# A helical minibinder against a LuxR family regulator

The surface covered by the binder was largely helical, a patch of small and hydrophobic side chains bordered by charged residues. It belonged to a LuxR family transcriptional regulator from Mycobacteriales.

Target sequence: MPALKPLPTHAVNPSAERGERVDLSSREQEILIAWLKADTKAAVGETLFLADSTVRTYVQRIREKYERAGRPARSKAALLARAIQDGYISVDDL

Starting binder, 67 residues: VTAEEIIERLYRALLKALIQDLREEKENSPSGRLSRAAIRYAVEGFLKVFIAIALDILEEKRRRAQQ

Every structure and outcome here reflects a computed view of the interface, not a laboratory measurement.

At the start, the binder's first helix laid L10, A13, L14 and A17 on the target, with K16, Q20 and D21 making polar contacts. The second helix contributed Y41, V49, I53 and D56. Each candidate was made from, and compared with, the reference, meaning the best design so far. All changes were in the binder.

## A17G + K48R

A17G + K48R ranked far worse than the start, and the binder could not be placed reliably. A17 had rested against target K76 and A77, whereas K48 had no stable partner. Glycine removes a methyl group and loosens helices, making it the likelier cause.

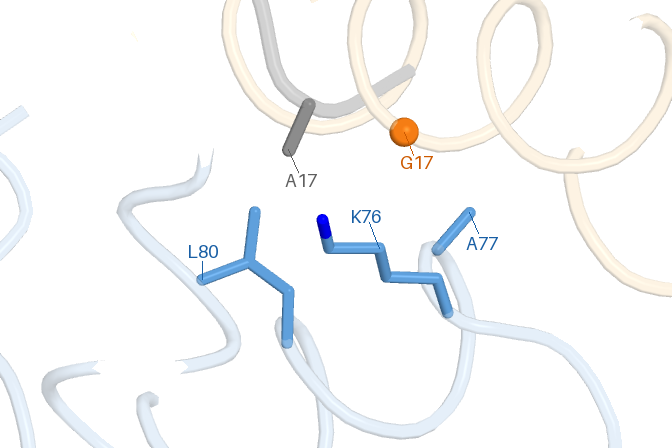
A17G near target K76, A77 and L80, with the old side chain gray, the new orange and target residues blue. The close-ups each come from a single predicted structure, whose polar contacts are dashed; only those that persist from model to model count as bonds in the text.

## R9Y + Q20T

With R9Y + Q20T, predicted affinity hardly moved, and the start remained the reference. Position 9 only grazed target V91 and D92 either way. Threonine replaced glutamine's hydrogen bond to target K76 with simple packing, suggesting that this bond was dispensable.

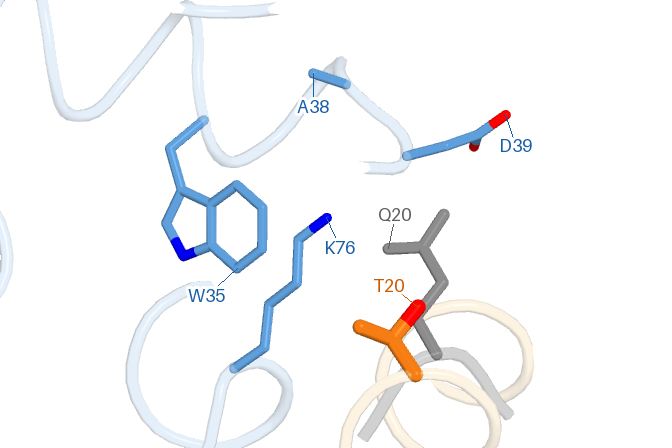
Q20T among target W35, A38, D39 and K76.

## V1P + I53L

V1P + I53L was predicted to strengthen binding and became the reference. Like isoleucine, leucine lay against target A81 and Q85, but the binder shifted and its A52 met target P14. The terminal proline merely brushed target D92. Leucine's different branching may have fitted better, though neither change was tested alone.

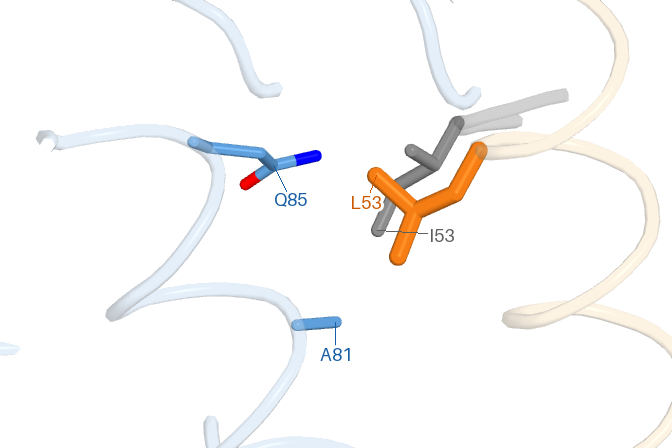
I53L beside target A81 and Q85.

## A17D + A52S

The modelled interface deteriorated sharply with A17D + A52S, leaving no trustworthy arrangement. A17 had sat against target K76 and A77, and A52 against target P14. Both replacements were polar, and aspartate probably brought too much bulk and charge to a spot suited to a methyl group.

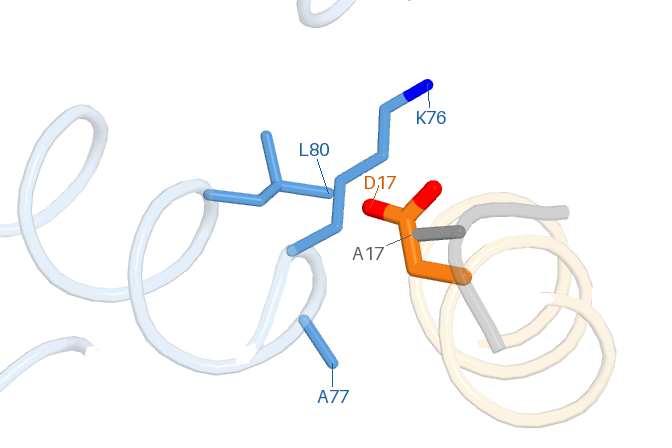
A17D with target K76, A77 and L80.

## D21W + V49L

D21W + V49L was expected to hurt greatly, and no convincing complex emerged. D21 had hydrogen-bonded to the backbone of target K76 and A77, near the start of a helix, where exposed amides welcome a carboxylate. Tryptophan could not play that role, and enlarging V49 may also have crowded target A81.

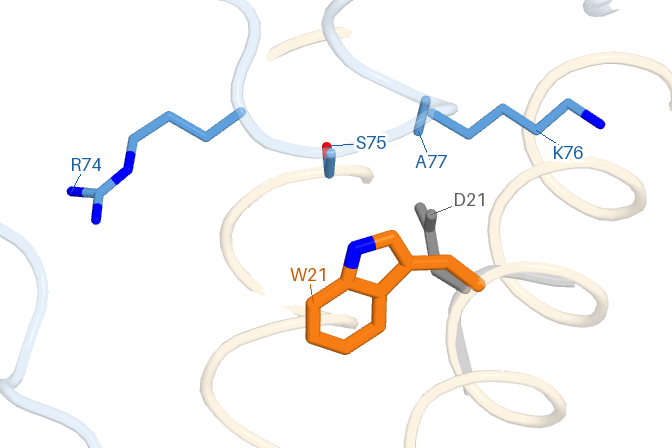
D21W laid onto the earlier design's pose, near target R74, S75, K76 and A77.

## I6R + R9K

Predicted affinity increased greatly with I6R + R9K, and both changes were carried forward. Previously, I6 had touched target V91 while R9 formed a salt bridge with target D92. Now R6 made that bridge and K9 hydrogen-bonded to the D92 backbone. Holding one acidic residue by both side chain and backbone plausibly secured this end of the first helix.

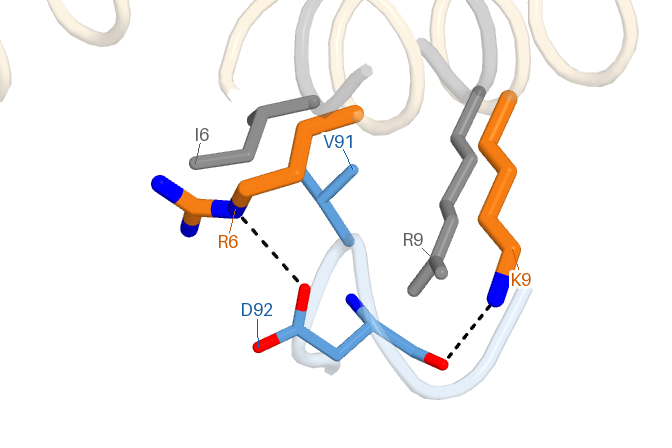
I6R and R9K beside target V91 and D92.

## L14V + K16M

L14V + K16M ranked worse. The shorter valine scarcely reached target A77 and L80, and uncharged methionine gave up the salt bridge to target D39. A new bridge between binder E24 and target K41 apparently did not compensate.

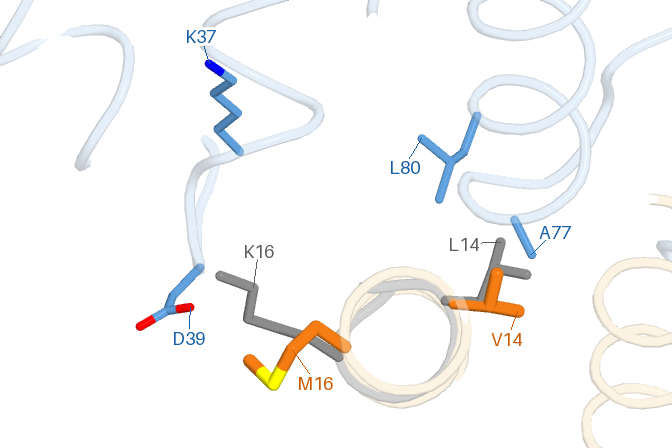
L14V and K16M with target K37, D39, A77 and L80.

## L18E + Y41M

The candidate carrying L18E + Y41M was predicted to weaken binding. Y41 had leaned on target H10 in the reference, while methionine found no lasting partner. Position 18 stayed at the margin of target A77, so the lost aromatic contact offered one explanation, and a charge replacing leucine another.

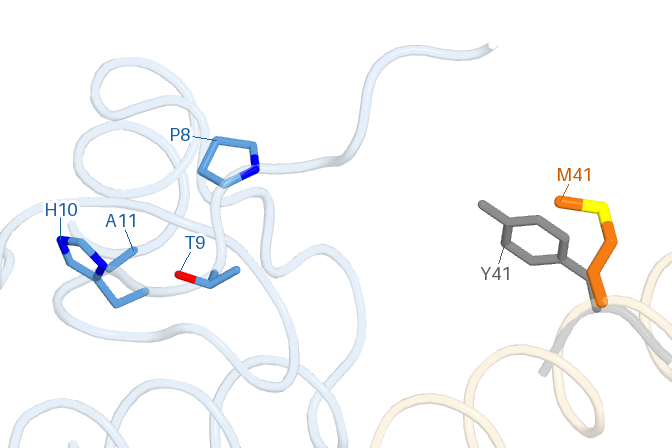
Y41M near target P8, T9, H10 and A11.

## R6V + D21S

With R6V + D21S, predicted affinity decreased steeply. Valine lost the salt bridge to target D92, and binder K9 lost its backbone bond there too. Serine gave up the hydrogen bonds to target K76 and A77. Both ends of the first helix thus shed polar contacts, and either loss could have dominated.

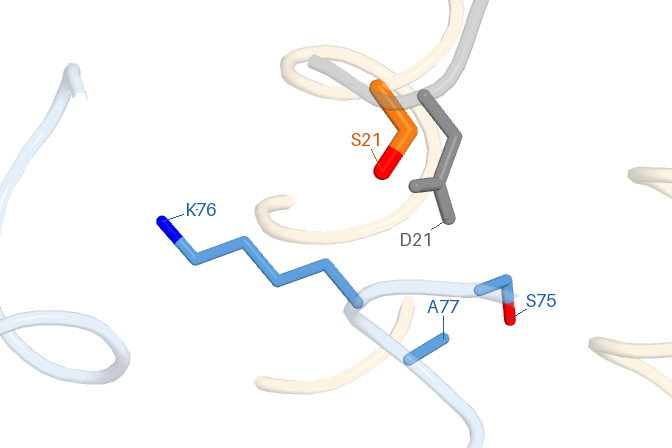
D21S beside target S75, K76 and A77.

## K48R + L53F

K48R + L53F was expected to hurt. Arginine reached target V12, and phenylalanine added target P14 to leucine's contacts with A81, I84 and Q85. However, the binder moved, and its D21 lost the backbone bond to target A77. The extra bulk may have bought packing at the expense of a more valuable interaction.

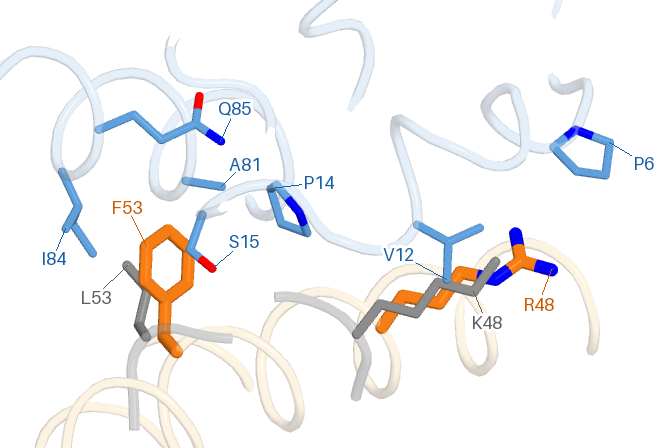
K48R and L53F with target residues including V12, P14, A81, I84 and Q85.

## L14M + Y41T

The modelled interface deteriorated with L14M + Y41T. Methionine only skimmed target A77 and L80, where leucine had sat closely, and threonine lost tyrosine's contact with target H10. Hydrophobicity alone seemed insufficient at position 14, although the missing ring could equally have been responsible.

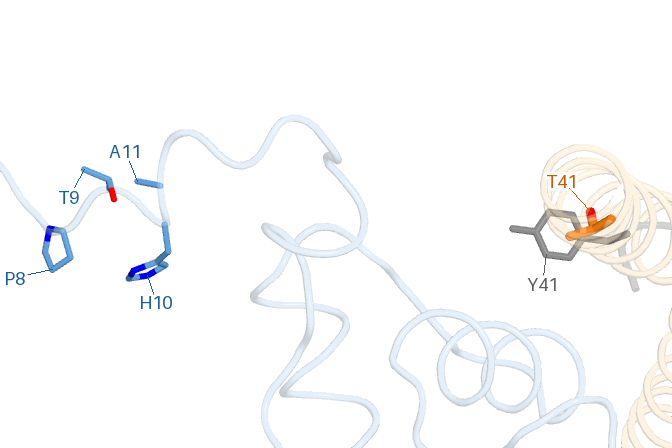
Y41T alongside target P8, T9, H10 and A11.

## E24I + L53G

E24I + L53G ranked much worse. Glycine abandoned target A81, I84 and Q85 and may have destabilized the second helix. Isoleucine made no stable contact either, but E24 had only grazed target K41, so removing leucine probably mattered more.

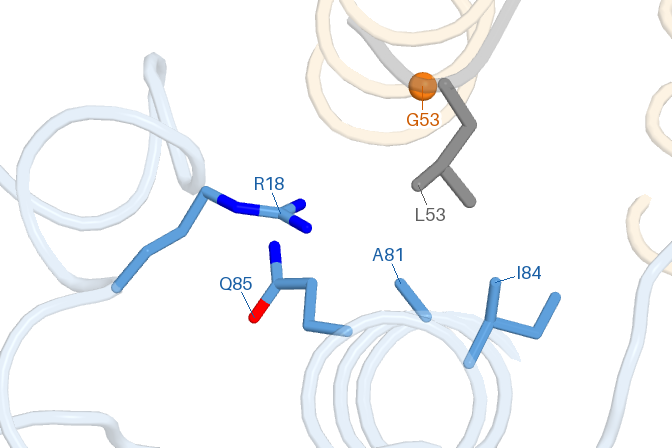
L53G near target R18, A81, I84 and Q85.

## K9R + V49D

The modelled interface improved with K9R + V49D, which became the reference. Aspartate kept valine's contact with target A81, lost the one with V12, and formed a salt bridge with target R82. Arginine preserved the backbone bond to target D92, leaving the new charge pair as the likelier explanation.

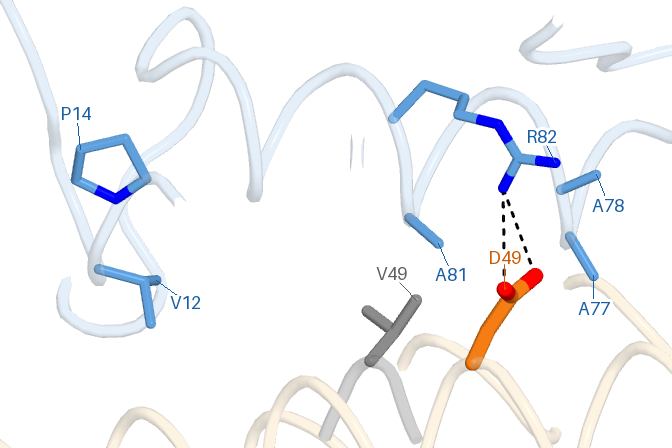
V49D among target V12, P14, A77, A78, A81 and R82.

## P1N + D21L

P1N + D21L was predicted to weaken binding severely. Asparagine gained a hydrogen bond to target D92. Leucine still touched target S75 but could not bond to the K76 and A77 backbone. Because leucine resembles aspartate in shape, this pointed to a need for the carboxylate itself.

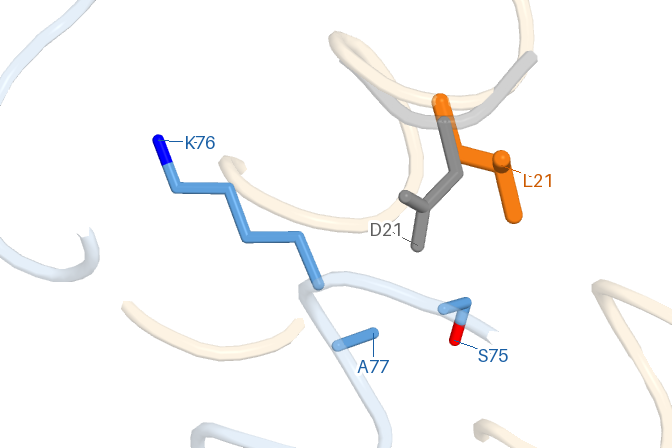
D21L with target S75, K76 and A77.

## E24R + D49E

E24R + D49E ranked about level with the reference and was not kept. Glutamate maintained the bridge to target R82 and also reached target A78. At position 24, a salt bridge with target K41 became an encounter between positive charges, which was either tolerated or offset.

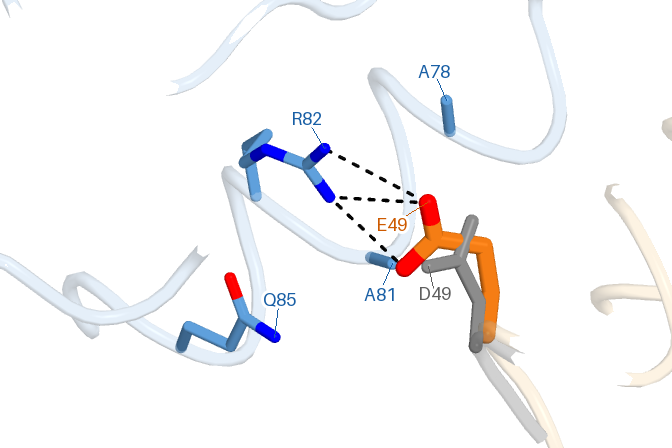
D49E near target A78, A81, R82 and Q85.

## Q20E + A42Y

Predicted affinity was essentially unchanged by Q20E + A42Y, so the reference stood. Glutamate turned a hydrogen bond with target K76 into a salt bridge but lay near the target's acidic D39. Tyrosine, unlike alanine, hydrogen-bonded to target R74 and touched S75. Gains and repulsion may have cancelled.

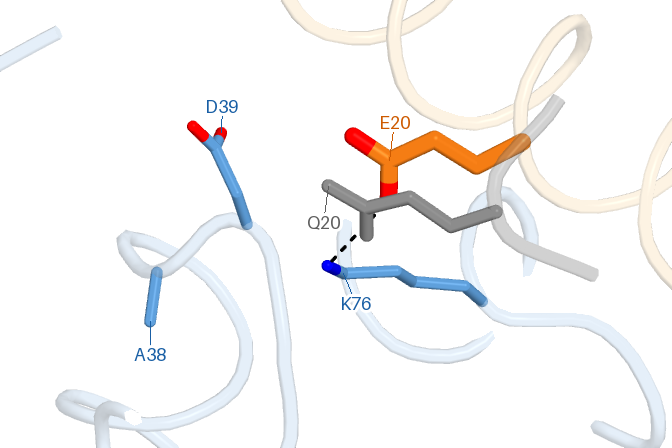
Q20E beside target A38, D39 and K76.

## L14R + D49A

L14R + D49A was expected to hurt substantially. Leucine had contacted target L80 and A81; arginine kept L80 and bonded to the target A77 backbone, but brought charge into a hydrophobic patch. Alanine forfeited the bridge to target R82, and binder L53 slipped off target Q85. Both changes plausibly contributed.

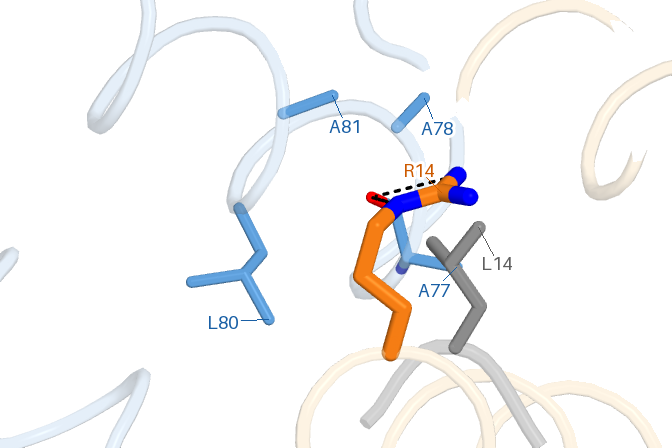
L14R among target A77, A78, L80 and A81.

## What this target wants from a binder

The best design came from the K9R + V49D candidate and ranked far better than the start. It carried V1P + I6R + V49D + I53L, with position 9 back at arginine.

Final sequence: PTAEERIERLYRALLKALIQDLREEKENSPSGRLSRAAIRYAVEGFLKDFIALALDILEEKRRRAQQ

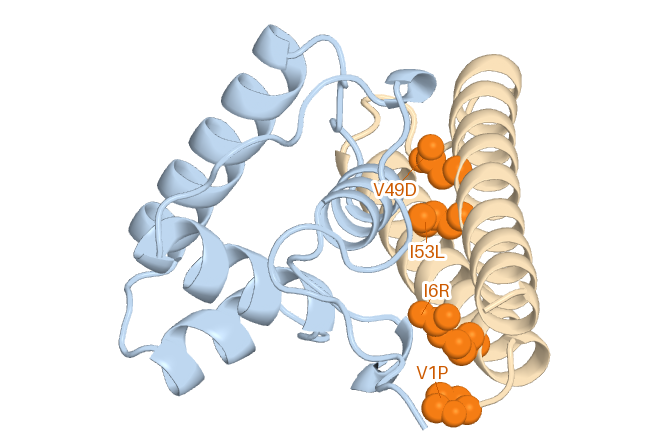
The final complex, with the target pale blue, the binder pale orange and side chains differing from the start as orange spheres.

Changes came in pairs, so preferences at single positions remain inferences. On the binder's first helix, the predictions favored aspartate at 21 for the backbone of target K76 and A77, alanine at 17, and leucine at 14 against target L80. They also favored arginine at 6 and a basic residue at 9 around target D92, with lysine at 16 facing target D39.

On the second helix, they favored leucine at 53 over target A81, I84 and Q85, an acidic residue at 49 opposite target R82, and keeping tyrosine at 41. Binder positions 20 and 24 appeared more forgiving. The predictions argued against replacing D21, against glycine or aspartate at 17, against arginine at 14, and against either glycine or a bulky ring at 53.